# Tuning a minibinder against an Actinomycetes LUD domain

The starting design was an 80-residue minibinder that laid its third strand alongside a strand of the target, a LUD domain-containing protein from Actinomycetes. All structures and changes in binding described here were computed, and none was measured at the bench.

Target sequence: MSGIDEDINAIGQYDAIRPGTLAIDRATGADEIRRLAASPEFVVNSVAAVTETGSLVLASGSGSQLPANAGGAAHAVWIVGAQKVVPDLSTALRRIEEHALPLENARAQAVYGMPSAVNRLLILNAEPRPGRGTVLLLREAIGY

Starting binder: MRALKIELYVPPGSDDPNIVAARVHVENDNGRWRDVIVEMPRQPGEPDDPDEVITPSLERQQEVIDVAREMGFRHLEPPQ

Folding the sequences together gives this model.
Amino acid sequence: MSGIDEDINAIGQYDAIRPGTLAIDRATGADEIRRLAASPEFVVNSVAAVTETGSLVLASGSGSQLPANAGGAAHAVWIVGAQKVVPDLSTALRRIEEHALPLENARAQAVYGMPSAVNRLLILNAEPRPGRGTVLLLREAIGY
Amino acid sequence: MRALKIELYVPPGSDDPNIVAARVHVENDNGRWRDVIVEMPRQPGEPDDPDEVITPSLERQQEVIDVAREMGFRHLEPPQ
């Protein structure tokens, strides 16, 4: 899964807290779900790109996974296919707009009947807390 | 970027007996850091027990660095 498409797969953050979120009555519990998702013990996400200097870029339409990644989660695991390692931030942003977003729009149209959008970008340039952030680097292409 | 430390261990949830995980503790020029994990082909004597974590030889550490460079981190430096 690519970075933008990973909003749906960032439900893995919700899966890490699943017993609490599944118990919540959807009619009355949307704010509880939102609050629980912001500061979990672990967040697991793919990212849209990683630069050779170590910056991570996440793109989101809804923004729902971003608070945990930015700092709310005590620990973060970022799953990165090697094709997403790019030289610099300009390349990362270009890749998002020119490659990943068109593919995510096609998928969102097929699944939900509506396009996706890059409404938020999160750029993580470093992780000063030792041990908080882990990049799992995979040889296989994951996502876009 | 520079590796501070490299450890080998059994990747959690893996059922492939021929791989180990390498955890590379990485910093940039400002001292900030994060861990990078890559998979390596297992060599004799490397962890096969989920509780085992080792510091590999200097030669093996360079092999881990070479894999990370091949996967895109072309300027990653080995531990001093």

At the center of the interface, binder D35 made backbone hydrogen bonds with target G133 and V135, and binder I37 continued the pairing with V135 and L137. Binder V36 and V38 rested against target L137. Earlier in the strand, R32 and W33 met a target loop at A126, P130 and G131, while R34 reached target G54 and L56.

A second patch came from the binder's helix and the loop after it. M71 lay against target A82, L137, L138 and R139, and F73 against V50, E52, V85 and L137. Salt bridges joined binder E70 to target R139 and binder R74 to target E52. This design served as the first reference, the running best on which each round's mutations were made.

## Round 1: D35E/M71F

D35E/M71F was predicted to bind much more weakly than the reference. It lengthened the acidic side chain in the paired strand and put a rigid ring where a flexible methionine had met target A82 and L137 through R139. The variant could not be placed reliably on the target, so neither mutation could be singled out.

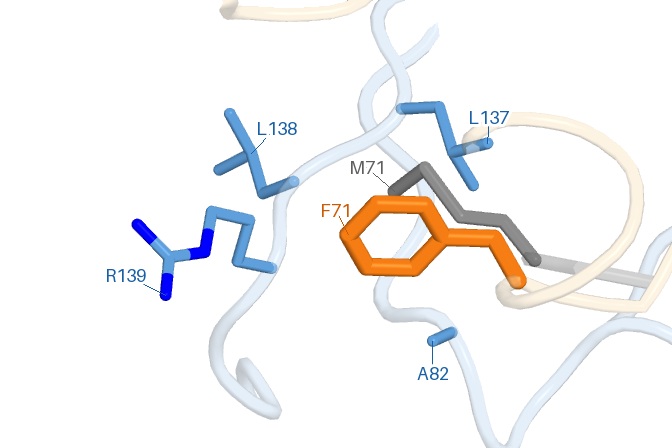
M71F beside target A82, L137, L138 and R139, with the old side chain in gray, the new one in orange and target residues in blue. Dashes in these pictures mark polar contacts in a single prediction; some don't hold up in repeat predictions, and the text doesn't count them.

## Round 2: W33K/R34W

W33K/R34W was computed to be strongly unfavorable. Binder W33 had covered target P130 and G131, and R34 had hydrogen-bonded to the backbone of target G54. Aromatic rings sit well against proline, so losing the ring at 33 may have hurt, as may the added bulk at 34. No dependable binding geometry emerged to test either idea.

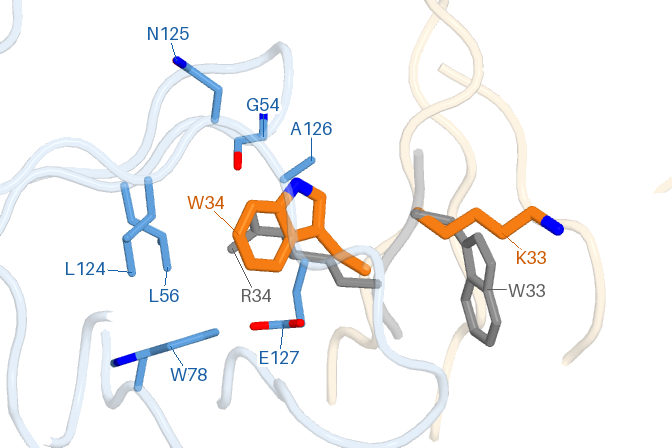
R34W and W33K with target G54, L56, W78 and L124 through E127.

## Round 3: D35L/V36E

With D35L/V36E, predicted binding was reduced. Binder D35 had lain against target T134, and V36 against L137. The new arrangement was uncertain, but a plausible cost was replacing a strand-favoring valine with a charge next to a leucine.

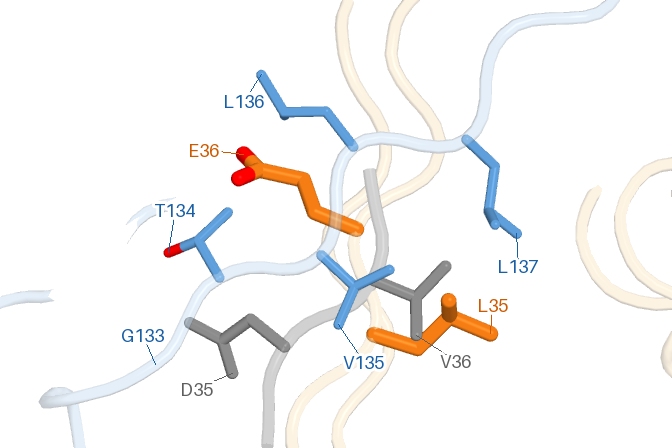
D35L and V36E alongside the target strand from G133 to L137.

## Round 4: D35H/V67D/G72K

D35H/V67D/G72K was expected to reduce affinity sharply. Of these binder residues, only D35 had been firmly engaged; V67 had grazed target R139, and G72 had skirted E52 and V85. Putting aspartate in a helix or removing a loop glycine can strain a binder's own fold, although without a trustworthy complex that remained conjecture.

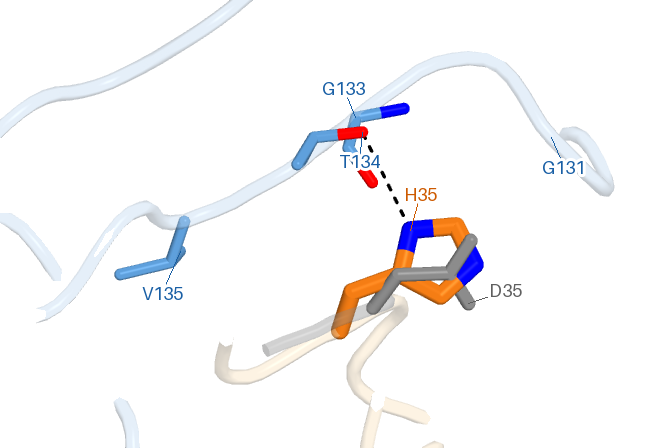
D35H near target G131, G133, T134 and V135.

## Round 5: V67I/E70H/R74Q

Predicted binding was greatly reduced by V67I/E70H/R74Q. The mutations took away the binder's charged partners for target R139 and E52, and neither glutamine nor a mostly neutral histidine would restore those salt bridges. That may explain the loss, but the variant had no well-defined position on the target, and V67I could have contributed.

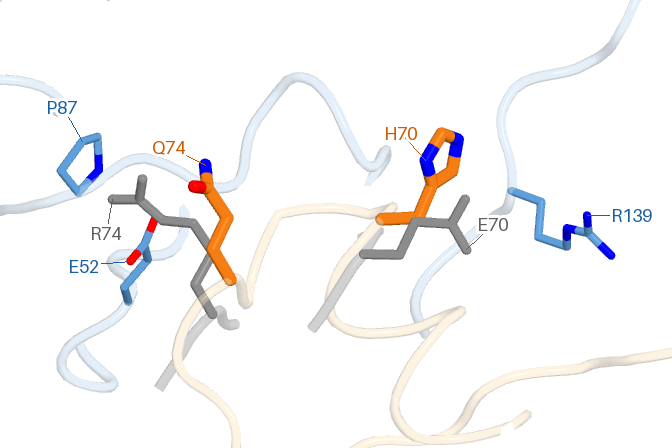
E70H and R74Q with target E52, P87 and R139.

## Round 6: M1F/I37L/F73L

M1F/I37L/F73L was computed to be highly unfavorable. Binder M1 had touched target T53, I37 had set its side chain against T134 and L136, and F73 had covered the patch around V50 and V85. Leucine favors strands less than isoleucine and offers less surface than phenylalanine, so shape may have mattered as well as hydrophobicity. The complex was too uncertain to say more.

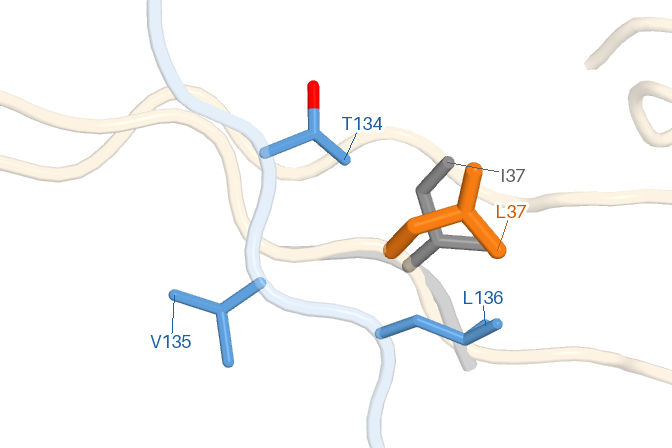
I37L opposite target T134, V135 and L136.

## Round 7: M1N/D35Q

The M1N/D35Q variant was predicted to bind far more weakly. It made the binder residue beside target T53 polar and put a longer, neutral side chain beside T134. No reliable binding mode was found, and the old contacts did not explain so large a drop. The starting design remained the reference.

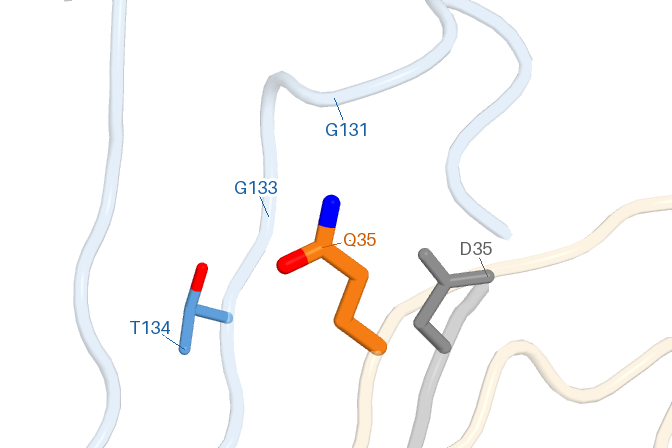
D35Q next to target G131, G133 and T134.

## Round 8: W33Y/R34I/A68L

W33Y/R34I/A68L was predicted to bind much more tightly and became the reference. Binder Y33 kept a ring against target P130 and added a backbone hydrogen bond with E127. I34 gave up the arginine's bond to target G54 but nestled among L56, W78 and V135, a nonpolar surface suited to a branched hydrocarbon. Binder L68 only brushed target L137.

Elsewhere, binder M1 reached target E52 and binder E39 gained a backbone hydrogen bond to R139, while the V38 contact with target L137 and the E70 salt bridge disappeared. A better fit along the strand seemed a reasonable explanation, though the three mutations shared the credit.

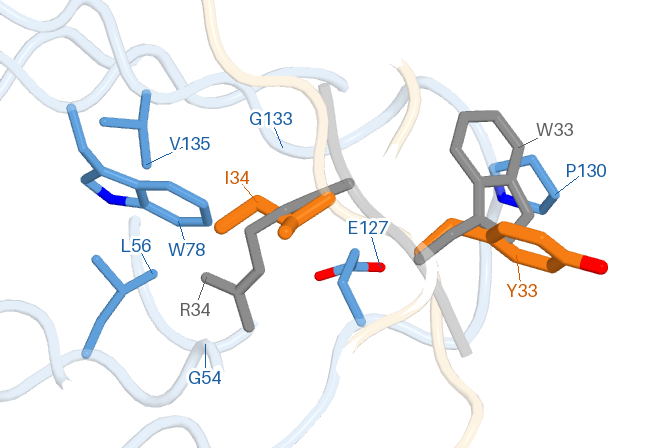
R34I and W33Y among target G54, L56, W78, E127, P130, G133 and V135.

## Round 9: E39F/M71F

E39F/M71F was expected to reduce affinity. Binder F39 lay against target L136 and L138, but the backbone hydrogen bond to R139 was gone. F71 kept the methionine's partners, and binder V38 regained target L137. The added nonpolar contact apparently did not repay what was lost, with position 39 the likelier source of the cost.

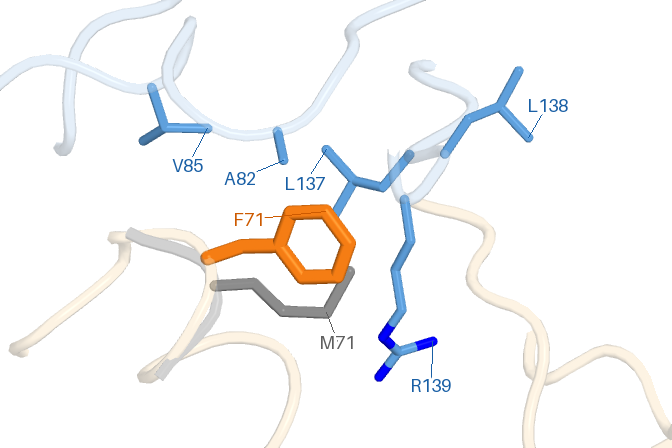
M71F with target A82, V85, L137, L138 and R139.

## Round 10: D35E/M40Y

For D35E/M40Y, predicted binding was sharply reduced. Binder E35 preserved the backbone pairing but no longer rested on target T134, and Y40 lost the methionine's faint contact with R139. Binder M1 also slipped from target E52, and I34 from W78. These scattered losses suggested a less snug fit, without showing which mutation caused it.

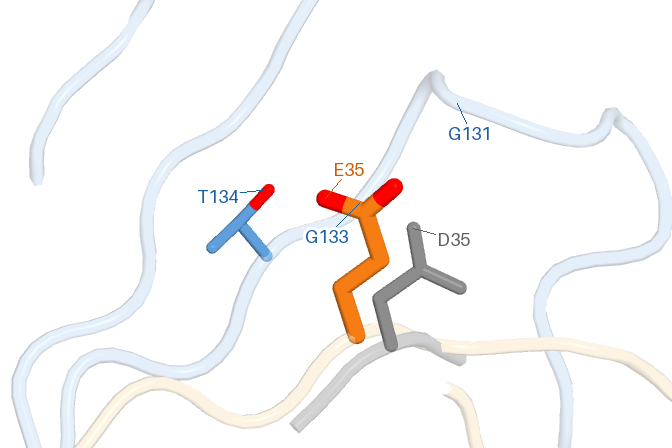
D35E beside target G131, G133 and T134.

## Round 11: R32G/H75G

R32G/H75G was computed to be strongly favorable, and both mutations were carried into the new reference. Binder R32 had leaned on target A126, E127 and P128, whereas G32 only skimmed A126 and E127. G75 lost the histidine's marginal contact with target E52. Meanwhile binder Y33 gained target P128 and M1 gained G54, although I34 loosened against W78 and V135.

The contacts alone did not account for so large a gain. Glycine can relieve crowding and adopt backbone angles that other residues resist, so one or both mutations may have let the binder settle more comfortably.

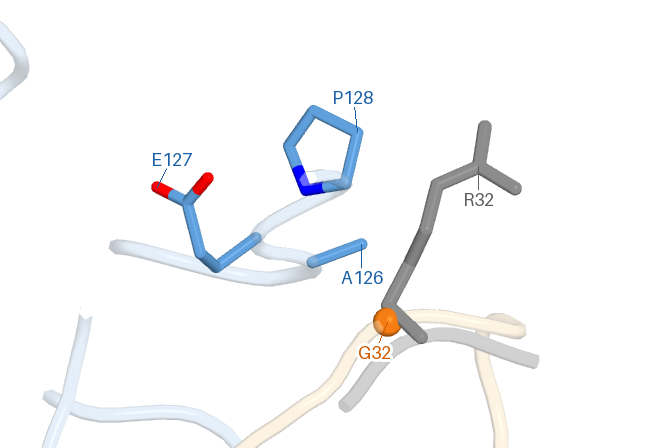
R32G at target A126, E127 and P128.

## Round 12: N30Y/V36D

N30Y/V36D was predicted to bind far more weakly than this reference. Binder N30 had touched target N125 and hydrogen-bonded to its backbone, a role a bulky tyrosine might not fill. V36D, like V36E in round 3, put an acid where valine had met target L137. Either could have been responsible, and the variant's placement was unresolved.

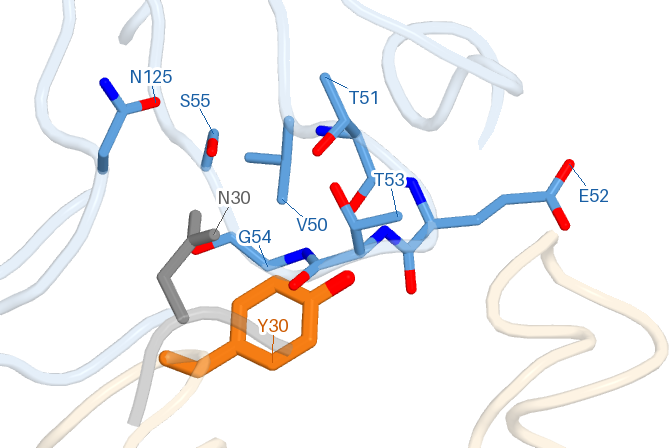
N30Y, with the variant overlaid on the earlier design's pose, near target V50 through S55 and N125.

## Round 13: I34F/M71F

I34F/M71F left predicted binding essentially unchanged, and the reference stood. Binder F34 pressed against target G54 and V135, where isoleucine had made only light contact. F71 held target L137 and R139 while exchanging A82 for L138. Binder V38 and L68 gained contact with target L137, and D35 lost T134, so the gains and losses may have balanced.

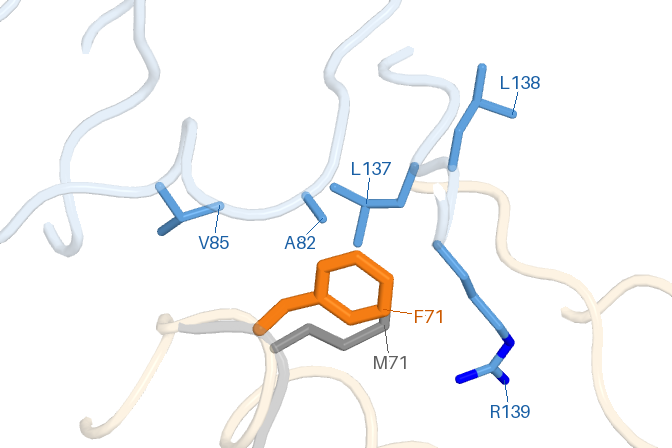
M71F among target A82, V85, L137, L138 and R139.

## Round 14: V26A/I34F

V26A/I34F was computed to be about neutral and was not kept. Binder position 26 had no persistent contact with the target before or after. F34 spread across target G54, L56, G133 and V135, while binder N30 loosened against N125. As in the previous round, the ring seemed to fit without offering a net advantage.

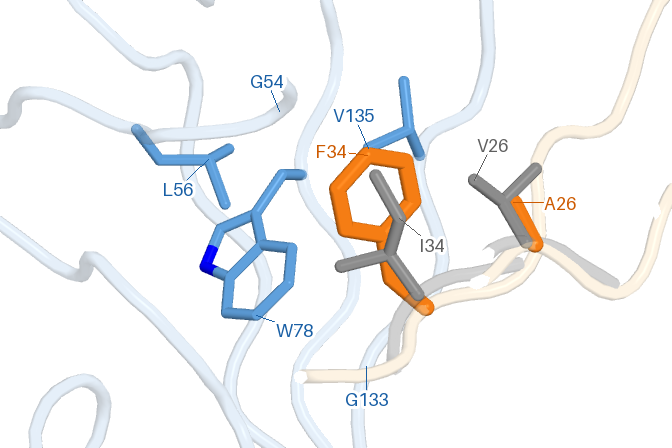
I34F and V26A, shown with target G54, L56, W78, G133 and V135.

## Round 15: D29S/D35K

D29S/D35K was expected to leave affinity much the same, so the reference was retained. Binder S29 kept the backbone hydrogen bond and contact with target T53. K35 preserved the strand pairing, stayed against target T134 and added a hydrogen bond to it, while binder M1 lost G54.

Tolerance of this charge reversal argued that position 35 did not need an acid, at least in this background. The earlier losses could have reflected the particular replacements, their companion mutations or the designs they were made on.

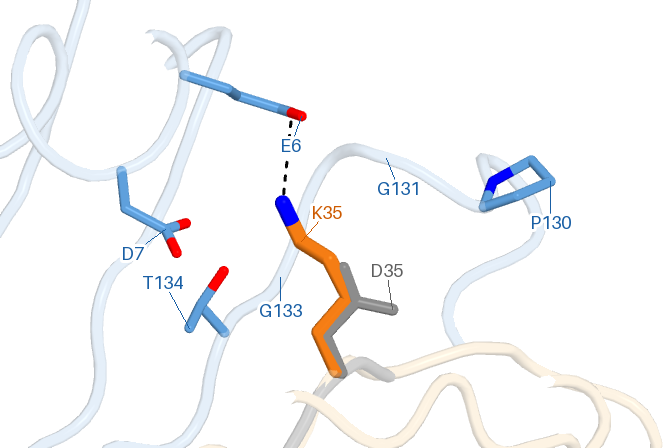
D35K, with the old binder overlaid on the new pose, near target E6, D7, P130, G131, G133 and T134.

## Round 16: V36L/M71F

Predicted binding was about unchanged with V36L/M71F, which was set aside. Binder L36 contacted target V135 instead of L137, F71 added L138 to the methionine's partners, and M1 lost target G54. This second neutral result with M71F suggested that the losses in rounds 1 and 9 depended on its companions or background.

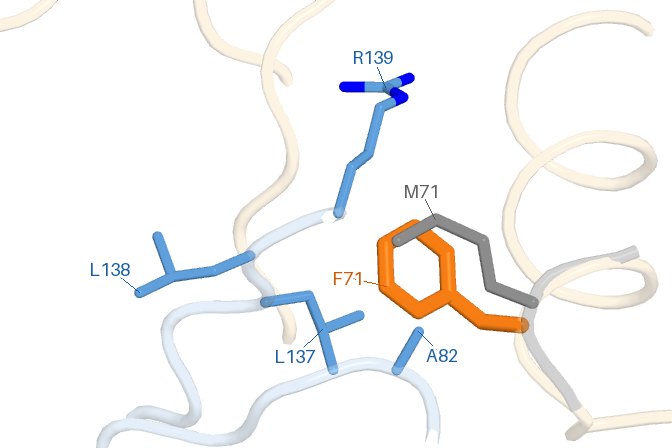
M71F against target A82, L137, L138 and R139.

## Round 17: V36I/V67H

V36I/V67H was computed to be roughly neutral and did not replace the reference. Binder I36, branched and nonpolar like valine, stayed against target L137, and H67 remained at the fringe of R139. Target R139 regained its salt bridge with binder E70 but lost the hydrogen bond from E39, perhaps an even trade.

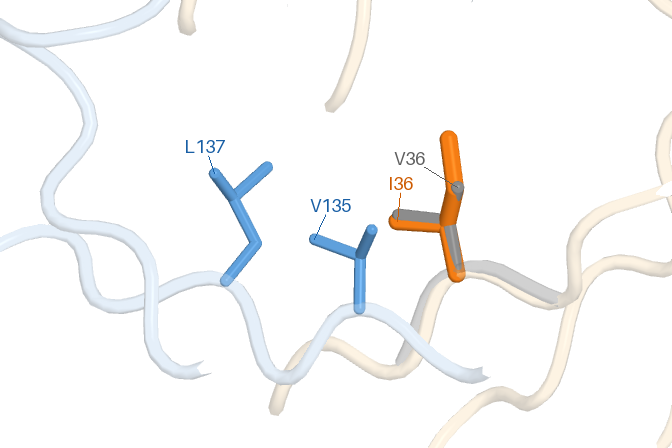
V36I beside target V135 and L137.

## The best design and what the target wants

The top-ranked design came from round 11. It carried R32G/W33Y/R34I/A68L/H75G, had a confidently modelled interface and was predicted to bind much more tightly than the start.

Final binder: MRALKIELYVPPGSDDPNIVAARVHVENDNGGYIDVIVEMPRQPGEPDDPDEVITPSLERQQEVIDVLREMGFRGLEPPQ

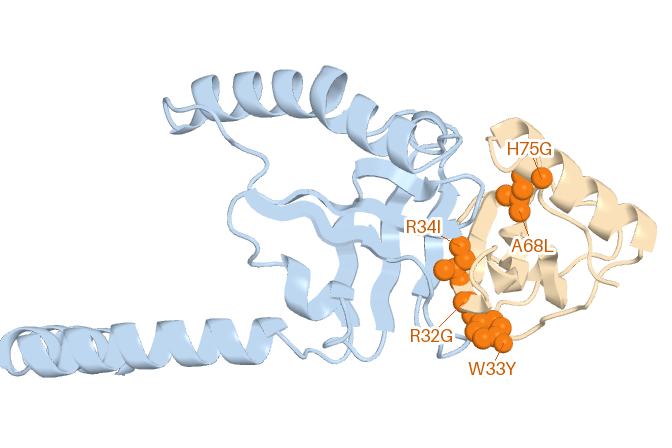
The whole final complex, with the target in pale blue, the binder in pale orange and side chains that differ from the start as orange spheres.

The predictions favor a binder strand that pairs with target G133, V135 and L137 through the backbone of positions 35 and 37. They support keeping isoleucine at 37 and a nonpolar residue at 36, whether valine, isoleucine or leucine. At 35, aspartate and lysine both fit against target T134. Nearby, the best variants combine tyrosine at 33, against target P128 and P130, with isoleucine or phenylalanine at 34. They also carry L68, G32 and G75, whose separate contributions were never isolated.

Around the strand, the predictions favor nonpolar cover for target L137 and its neighbors, from methionine or phenylalanine at binder 71 and phenylalanine at 73. At the rim, binder M1 lies along target E52 through G54, binder N28, D29 and N30 hydrogen-bond to the backbone around target T53, G54 and N125, E39 bonds to target R139, and R74 pairs with target E52.

The changes to avoid, each seen only in combination, include an acid at binder 36, bulky rings at 30 or 39, glutamate at 35, leucines at 37 and 73, and the joint loss of the charges at 70 and 74. Larger side chains offered no consistent predicted benefit, and one of the large computed gains came from removing two side chains altogether.